# Designing a minibinder against a Natronorubrum cell surface glycoprotein

The target is a cell surface glycoprotein from Natronorubrum.

Target sequence: MGGVSRPALAQAQTEVDDDRAASASLEFAGDGVAVTDEFETESGPAVLEATHDGEGEFFVQAVSRDGGQTQSLLTQFGPFDGTTGTFIEEGTYAIYVDADGEWELHLSQPDVDEDDAETPPISVTNSGPGWLGPILFDDTTLVGGAHEGDGSFRVRVIPQDGDASDYVWDGGELVFHALGEFRGATSVHVNGIGYIDVAVDSEQVEWAIELE

Starting binder sequence: NEEILKLMRETYRIMLGLRLQMDELEINPVEEDDEDYEERELRKKEIKEEYKDVEKVRQKYAKEYLDQ

Folding the sequences together gives this model.
């Protein structure tokens, strides 16, 4: 009868696929402010699924341990249940959580084949922070966006493959950055498999993304 | 420990403030022939430099926390 282990998030669990579909998945949980154990990243998209039951701050960052750039994943207030992501450099990171309640994080890096990516036309309407993809982009892809709120509307395209120096400051290619209600469309420089991150100020803010 | 986490929170607030200043410059761009263009581009560089300086400090705090 060995010692009784406590329920702890002591081990970051890793899922490994045989195919080029998704990288290992890491899980963290806590209550309040914390720094997770370290983990290794590949250059490319990093996807965070997160929950938080607190009424205050819920800020989540990937903090580099080896001179890379810190990536902010979430800057939210109140309860949260959603998915977001960013471009991240190859390196060693830890997650910093500034929270006012219990939280759970699932972090992974997708790496899929073109056969698994969706091709335009694509039309999505939703509310709150959003994460779309995998999507196959080319020179003719037009990204349209609409935002139905008072706050910030920030949309990025995150390439699965690309030179990190092009994407590290914004955490991707910045497509839309507006305050208040917005409608617009533009082409993007990403060619190949990519993802779209939609950042809005609250879970109730509605938006639309259209790809043609 | 608790003191290191407090320092990480404080430096995060500074970094968030710098990002918000950058956001204001990015949301309200001016044309290259505007008389304020060079001043605004200089300010963007200064914000990035200050951000990276604070980031280095935060990386040290994260290391100290994990080394305990």
């Amino acid at each position: 009868m060995g010692g009784v282990s406590r329920p702890a998030l002591a081990q970051a669990q890793t899922e490994v696929d045989d195919d080029r579909a998704a990288s290992a998945s890491l899980e963290f949980a806590g209550d309040g402010v914390a720094v997770t154990d370290e983990f290794e990243t590949e250059s490319g998209p990093a996807v965070l699924e997160a929950t938080h039951d607190g009424e205050g701050e819920f800020f989540v960052q990937a903090v580099s341990r080896d001179g890379g750039q810190t990536q902010s994943l979430l800057t939210q207030f109140g309860p949260f249940d959603g998915t977001t992501g960013t471009f991240i450099e190859e390196g060693t990171y830890a997650i910093y959580v500034d929270a006012d309640g219990e939280w759970e994080l699932h972090l992974s890096q997708p790496d899929v084949d073109e056969d698994d990516a969706e091709t335009p036309p694509i039309s999505v309407t939703n509310s709150g922070p959003g994460w779309l993809g995998p999507i196959l982009f080319d020179d003719t892809t037009l990204v349209g966006g609409a935002h139905e709120g008072d706050g910030s509307f920030r949309v990025r395209v995150i390439p699965q493959d690309g030179d990190a120096s092009d994407y590290v400051w914004d955490g991707g290619e910045l497509v839309f950055h507006a305050l208040g209600e917005f409608r617009g469309a533009t082409s993007v420089h990403v060619n190949g498999i990519g993802y779209i991150d939609v950042a809005v100020d609250s879970e109730q803010v509605e938006w639309a993304i259209e790809l043609e | 420990n608790e003191e290191i986490l407090k320092l990480m929170r404080e430096t995060y607030r500074i970094m968030l403030g710098l990002r918000l200043q950058m956001d204001e410059l990015e949301i309200n761009p001016v044309e290259e022939d505007d008389e304020d263009y060079e001043e605004r581009e200089l300010r963007k560089k200064e914000i990035k430099e200050e951000y990276k300086d604070v980031e280095k400090v935060r990386q040290k705090y994260a290391k100290e926390y994990l080394d305990q």

Every structure here is a computed model of binder and target, and every binding outcome is a prediction from those models rather than a measurement.

## Step 1: L5F+K52D

As long as L5F+K52D is included, the binder is predicted to underperform the starting design. In helix 1, L5 rests against target V33, and the larger phenylalanine also reaches target V35 and Y96. Binder M8, however, loses target V35, so the ring may be displacing its neighbour. In helix 2, K52 only grazes target Q69, and the aspartate has no lasting partner. We cannot divide the blame between the two substitutions, and neither is kept.

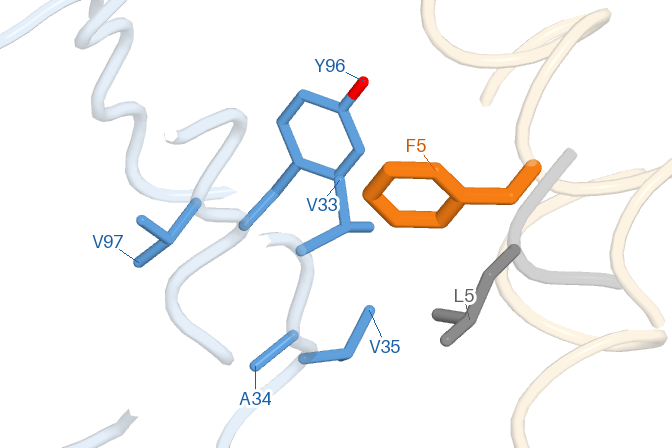
L5F beside target V33, A34, V35, Y96 and V97, with the old side chain in gray, the new one in orange and target residues in blue. Dashes in these pictures mark polar contacts in a single prediction; the text goes by what most predictions agree on, which may be fewer bonds.

## Step 2: M8F+E55F

Judged against the starting design, the M8F+E55F variant's predicted hold on the target is far looser. Binder M8 normally lies against target V35 and Y96, while E55 sits along target Q69 and T70, hydrogen bonding to both the backbone and the side chain of that threonine. With both phenylalanines present, the binder cannot be placed reliably, so there are no new contacts to interpret. The pair is dropped.

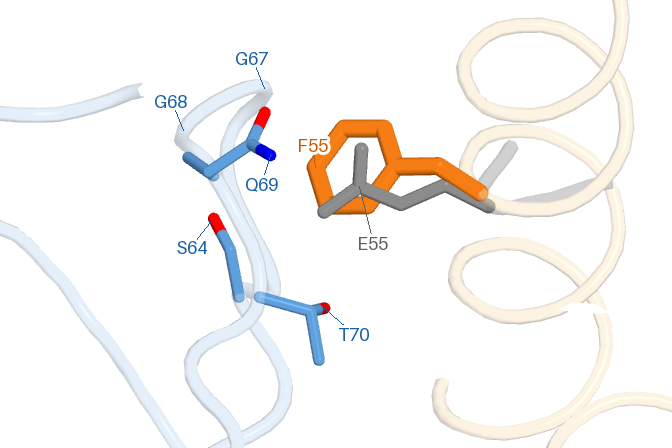
E55F with target S64, G67, G68, Q69 and T70.

## Step 3: E55F

Following E55F alone, predicted affinity falls sharply from that of the starting design. The binding geometry is again uncertain, and this substitution is enough for a large loss without M8F. A phenyl ring cannot replace a carboxylate as a hydrogen bond acceptor, which suggests that the bonds to target T70 help anchor helix 2. E55 stays.

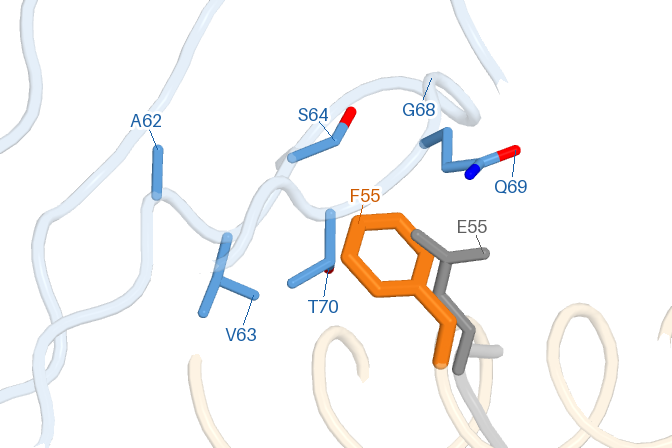
E55F, laid onto the earlier design's pose, near target V63, S64, G68, Q69 and T70.

## Step 4: M22I+E55R

If M22I+E55R is made, binding is likely to be much poorer than for the starting design. Binder M22 originally leans on target W169, but the variant has no dependable placement from which to judge the isoleucine. Arginine is polar, yet its side chain donates hydrogen bonds where glutamate accepts them, so it plausibly suits the target loop at T70 no better than phenylalanine does. M22I may also contribute, and both are discarded.

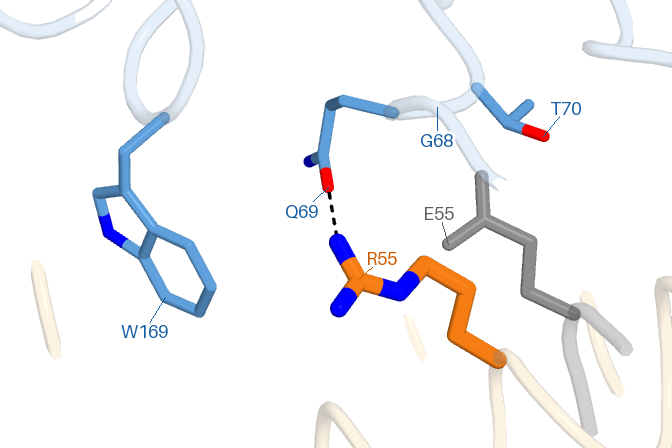
E55R with target G68, Q69, T70 and W169.

## Step 5: Y12L+R58Q

With Y12L+R58Q included, the binder is expected to outbind the starting design. Y12, in helix 1, lies over target strand residues F59 and Q61 and hydrogen bonds to target T75. Leucine gives up that bond, keeps the packing and adds target Y96. In helix 2, Q58 preserves the arginine's hydrogen bond to target Q61 without the charge.

Elsewhere, binder L16 gains target F59 and binder I27 gains target A178, while some polar links go, including the salt bridge from binder R9 to target E57. Closer nonpolar packing may outweigh those losses, though neither substitution can be credited alone. This becomes the best design so far.

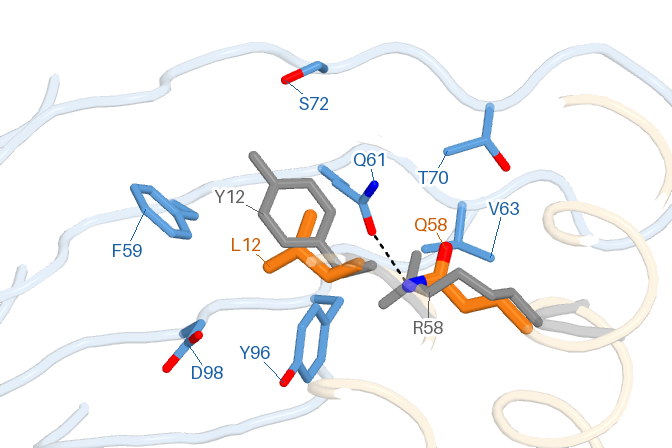
Y12L+R58Q among target F59, Q61, V63, T70, S72, Y96 and D98.

## Step 6: R19Q+L66I

Against the best design so far, the R19Q+L66I variant has a looser modelled hold on the target. Binder R19 lies against target W169 and hydrogen bonds to its backbone, although it also sits near the like charge of target R154. Glutamine keeps none of these contacts. At the end of helix 2, I66 meets target V35, E38 and R65 just as leucine does. The visible change is at position 19, but the branched isoleucine could also be less comfortable in a helix. Neither is carried forward.

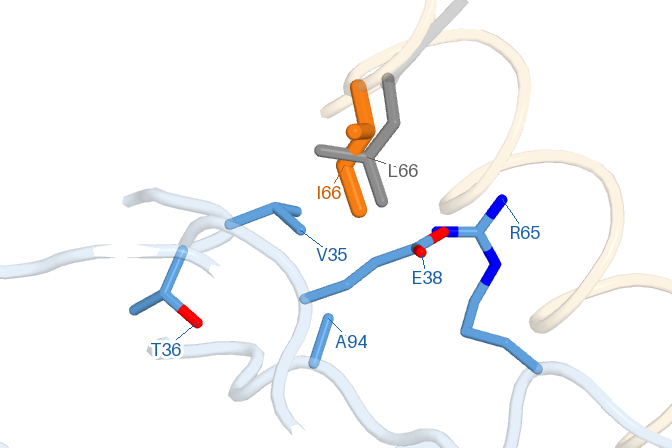
L66I with target V35, T36, E38, R65 and A94.

## Step 7: E55F

Following E55F, now on the Y12L+R58Q background, computed affinity drops far below that of the best design so far. Here binder E55 already lacks its bond to the side chain of target T70, but retains the backbone bond and the packing. The phenylalanine variant again finds no convincing placement, which suggests that those remaining contacts matter. The glutamate is retained.

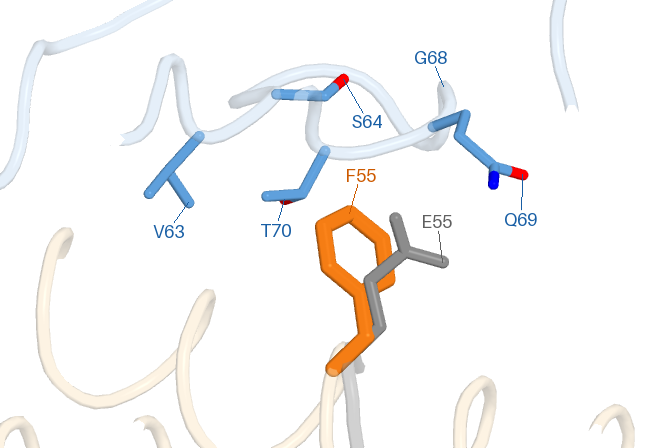
E55F with target V63, S64, G68, Q69 and T70.

## Step 8: E2G

If E2G is made, binding is likely to be comparable to that of the best design so far. Position 2 is at the start of helix 1, and neither residue makes a persistent contact with the target. Glycine can destabilize a helix, but probably costs little so near its end. It is not adopted.

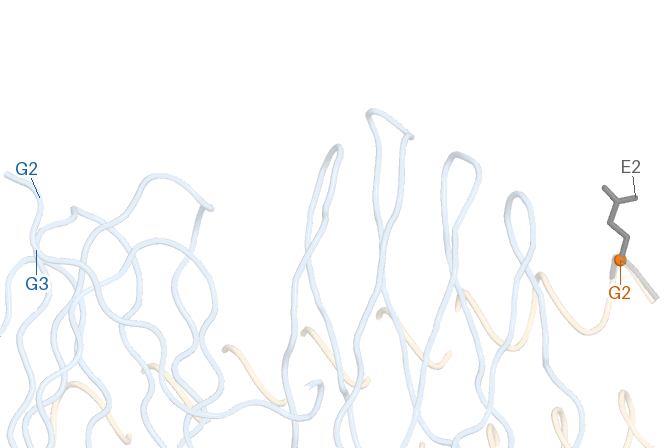
Binder substitution E2G near target G2 and G3.

## Step 9: M8F

As long as it carries M8F, the binder is predicted to fall far short of the best design so far. Methionine fits against target V35 and Y96, whereas phenylalanine keeps Y96 and trades V35 for target V63. Further along helix 1, R9 loses its backbone hydrogen bond with target Y96, and R13 its salt bridge to target D98. The rigid ring probably shifts the helix on the sheet where flexible methionine can adapt. M8 stays.

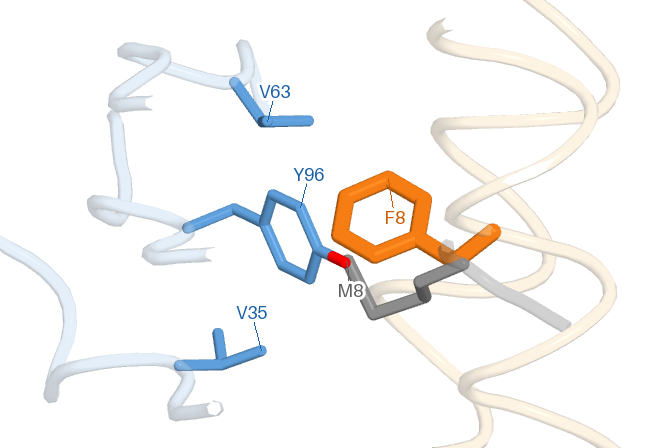
M8F with target V35, V63 and Y96.

## Step 10: R19M

Judged against the best design so far, the R19M variant's predicted hold is neither firmer nor looser. Methionine gives up the arginine's contacts with target W169 and removes the like charge near target R154, while binder Q58 and Q59 gain contact with target V63. The glutamine in step 6 also loses W169, so that loss alone seems insufficient to explain the earlier decline. R19 is retained.

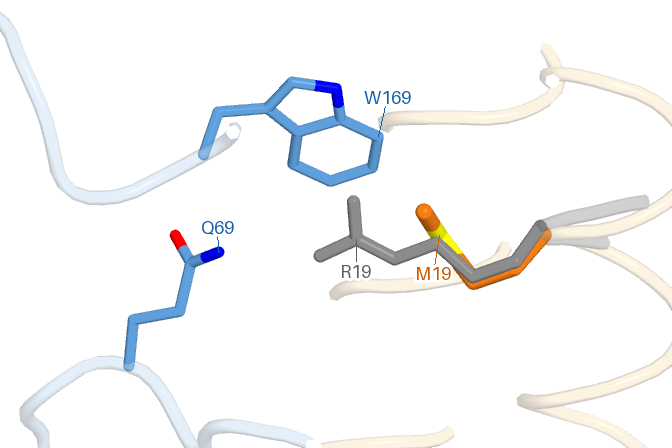
R19M with target Q69 and W169.

## Step 11: A62L

Following A62L, predicted affinity increases greatly over that of the best design so far. The alanine in helix 2 only brushes target V63 and R65. Leucine packs against both and extends to target A94, apparently filling a space that a methyl group leaves open. Binder Q58 also gains packing with target V63 and a hydrogen bond to target T70, although binder K63 loses its packing with target R65, and binder L66 with target V35. Burying more nonpolar surface is the likely benefit. A62L joins Y12L+R58Q in the best design so far.

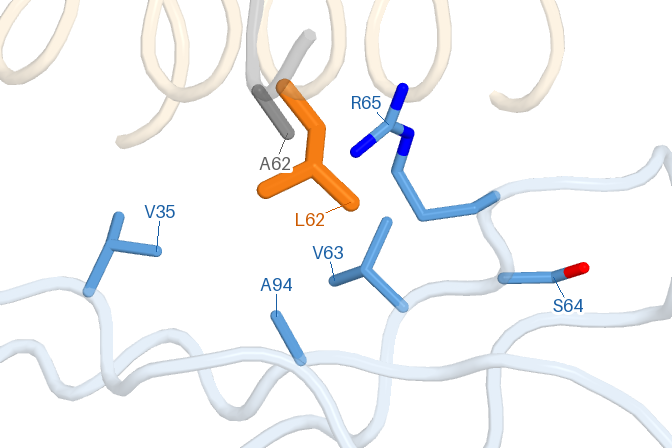
A62L with target V35, V63, S64, R65 and A94.

## Step 12: K48R

If K48R is made, binding is expected to match that of the best design so far. Lysine and arginine both lay a long, positively charged side chain from helix 2 against target W169, so they seem interchangeable here. Binder M22 loses contact with that tryptophan at no evident cost. K48 is kept.

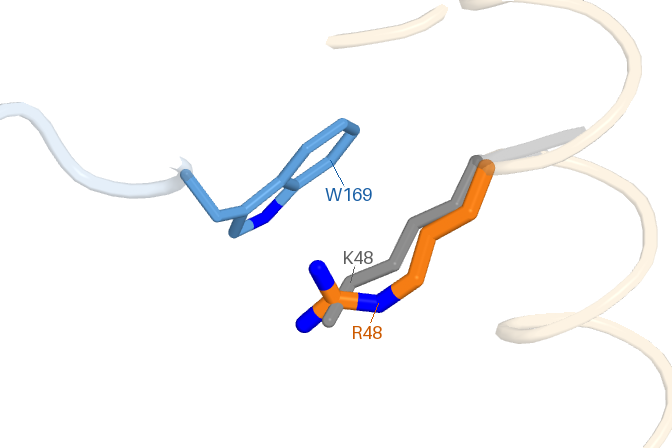
K48R beside target W169.

## Step 13: K48R+Q59N

With K48R+Q59N included, the binder is predicted to track the best design so far closely. R48 again rests on target W169. Binder Q59 contacts target S64 and hydrogen bonds to the backbone of target G68, while the shorter asparagine only skims that region. This bond to the loop therefore looks dispensable, but nothing is gained and the pair is left out.

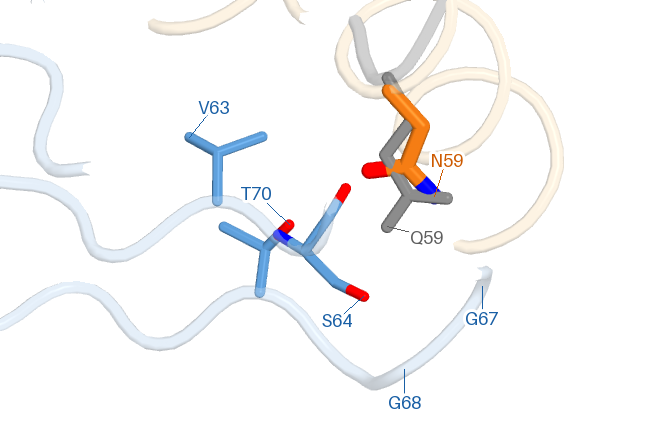
Q59N with target V63, S64, G67, G68 and T70.

## Step 14: L5E

Compared with the best design so far, the L5E variant has a looser computed hold on the target. Glutamate still touches target V33, but the backbone hydrogen bond with target Y96 disappears. Binder M8 also loses target V35, and R13 its salt bridge to target D98. A carboxylate on this nonpolar patch probably unsettles helix 1, and new contacts from helix 2 do not appear to compensate. L5 stays.

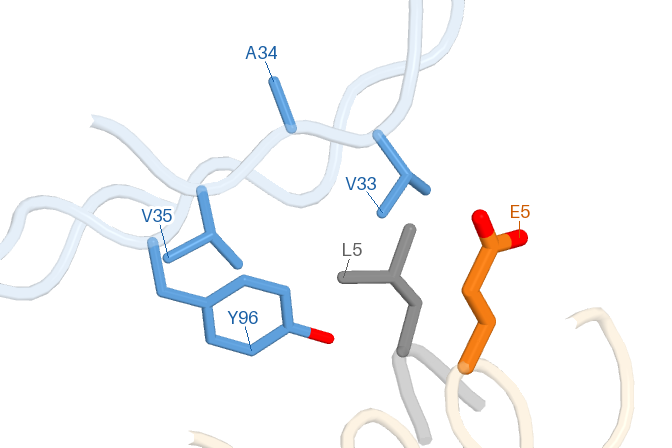
L5E with target V33, A34, V35 and Y96.

## Step 15: L5W+Y51F

Following L5W+Y51F, modelled affinity decreases relative to the best design so far. Tryptophan spreads beyond target V33 onto A34, V35 and Y96, while binder F51 keeps the tyrosine's contact with target W169. Binder L62 loses target A94, and M8 loses target V35, as in every variant at position 5. Leucine may simply fit best beside M8, although a cost from Y51F cannot be excluded. Both are dropped.

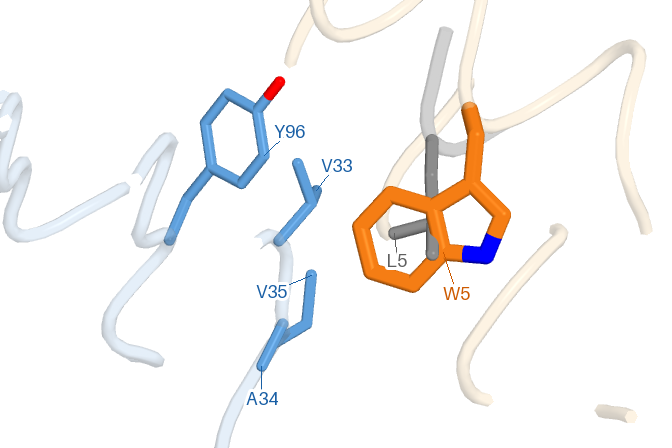
L5W with target V33, A34, V35 and Y96.

## Step 16: E49K

If E49K is made, binding is likely to resemble that of the best design so far. Neither side chain at this helix 2 position engages the target consistently, which is presumably why reversing the charge matters so little. E49 is retained.

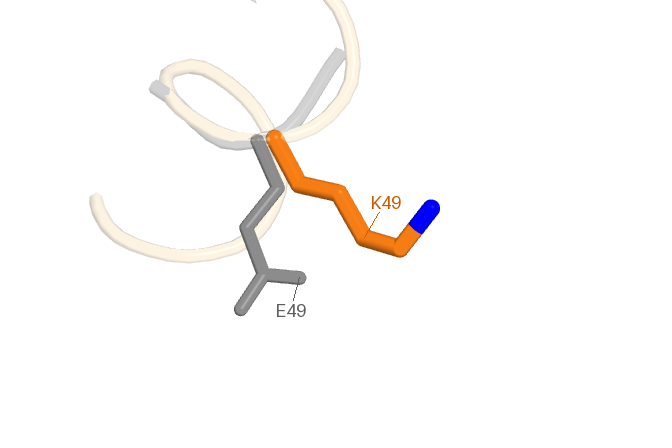
E49K, with no target residue close enough to be drawn.

## Step 17: L20R+K48R

Carrying L20R+K48R, the binder is expected to stay level with the best design so far. Position 20 in helix 1 has no lasting target contact as leucine or arginine, and R48 once more lies on target W169. Binder Q59 takes over from Q58 in hydrogen bonding to target T70, apparently an even exchange. Neither substitution is adopted.

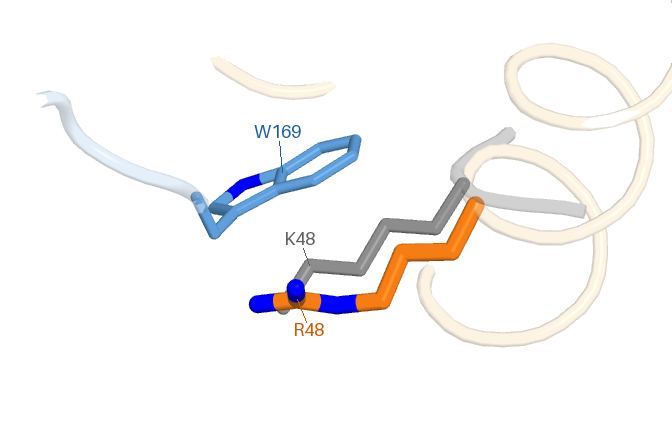
K48R next to target W169.

## Step 18: L66V

Judged against the best design so far, the L66V variant's predicted hold is about the same. Leucine lies against target E38 and R65, which the shorter valine hardly reaches, so this packing seems to contribute little. Tolerance of a branched side chain here, albeit with L62 now present, leaves the decline in step 6 without a clear explanation. L66 stays.

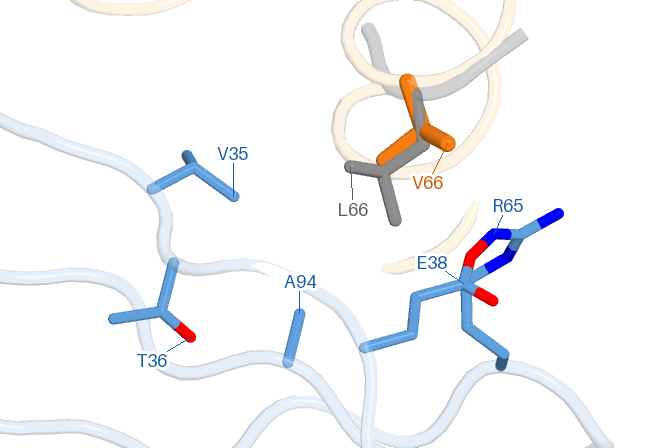
L66V with target V35, T36, E38, R65 and A94.

## The resulting design and what the target wants

The best design overall carries Y12L+R58Q+A62L. It is predicted to bind far better than the starting design, with a confidently modelled interface.

Final binder sequence: NEEILKLMRETLRIMLGLRLQMDELEINPVEEDDEDYEERELRKKEIKEEYKDVEKVQQKYLKEYLDQ

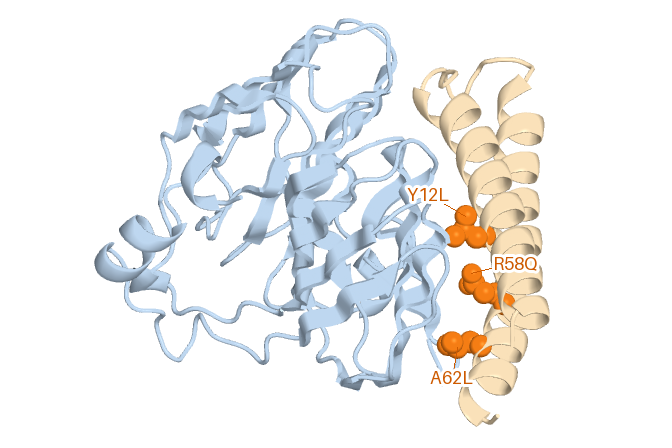
The whole final complex, with the target in pale blue, the binder in pale orange and the Y12L+R58Q+A62L side chains as orange spheres.

The predictions favor medium-sized nonpolar side chains over the target surface formed by V33, V35, F59, V63, A94 and Y96. Binder L5, M8, L12, L16 and L62 cover it, with leucine at 62 giving the clearest single gain. L12 is supported only together with Q58, a neutral hydrogen bonding partner for target Q61.

Beside that surface, the models favor glutamate at binder position 55, bonded to the backbone of target T70. Binder R9 and R13 complement target D98, and R13 also target E57, though neither arginine is varied. Positions 2, 20, 48, 49 and 59 tolerate the substitutions tried without predicted benefit, as do 19 for methionine and 66 for valine.

The changes to avoid are phenylalanine at 8 or 55, a negative charge at 5, and the R19Q+L66I pair. Arginine at 55 and large aromatics at 5 also look unfavorable, although they appear only in pairs. Extra bulk seems to help where a small residue leaves room, and to hurt where it displaces a neighbour that already fits.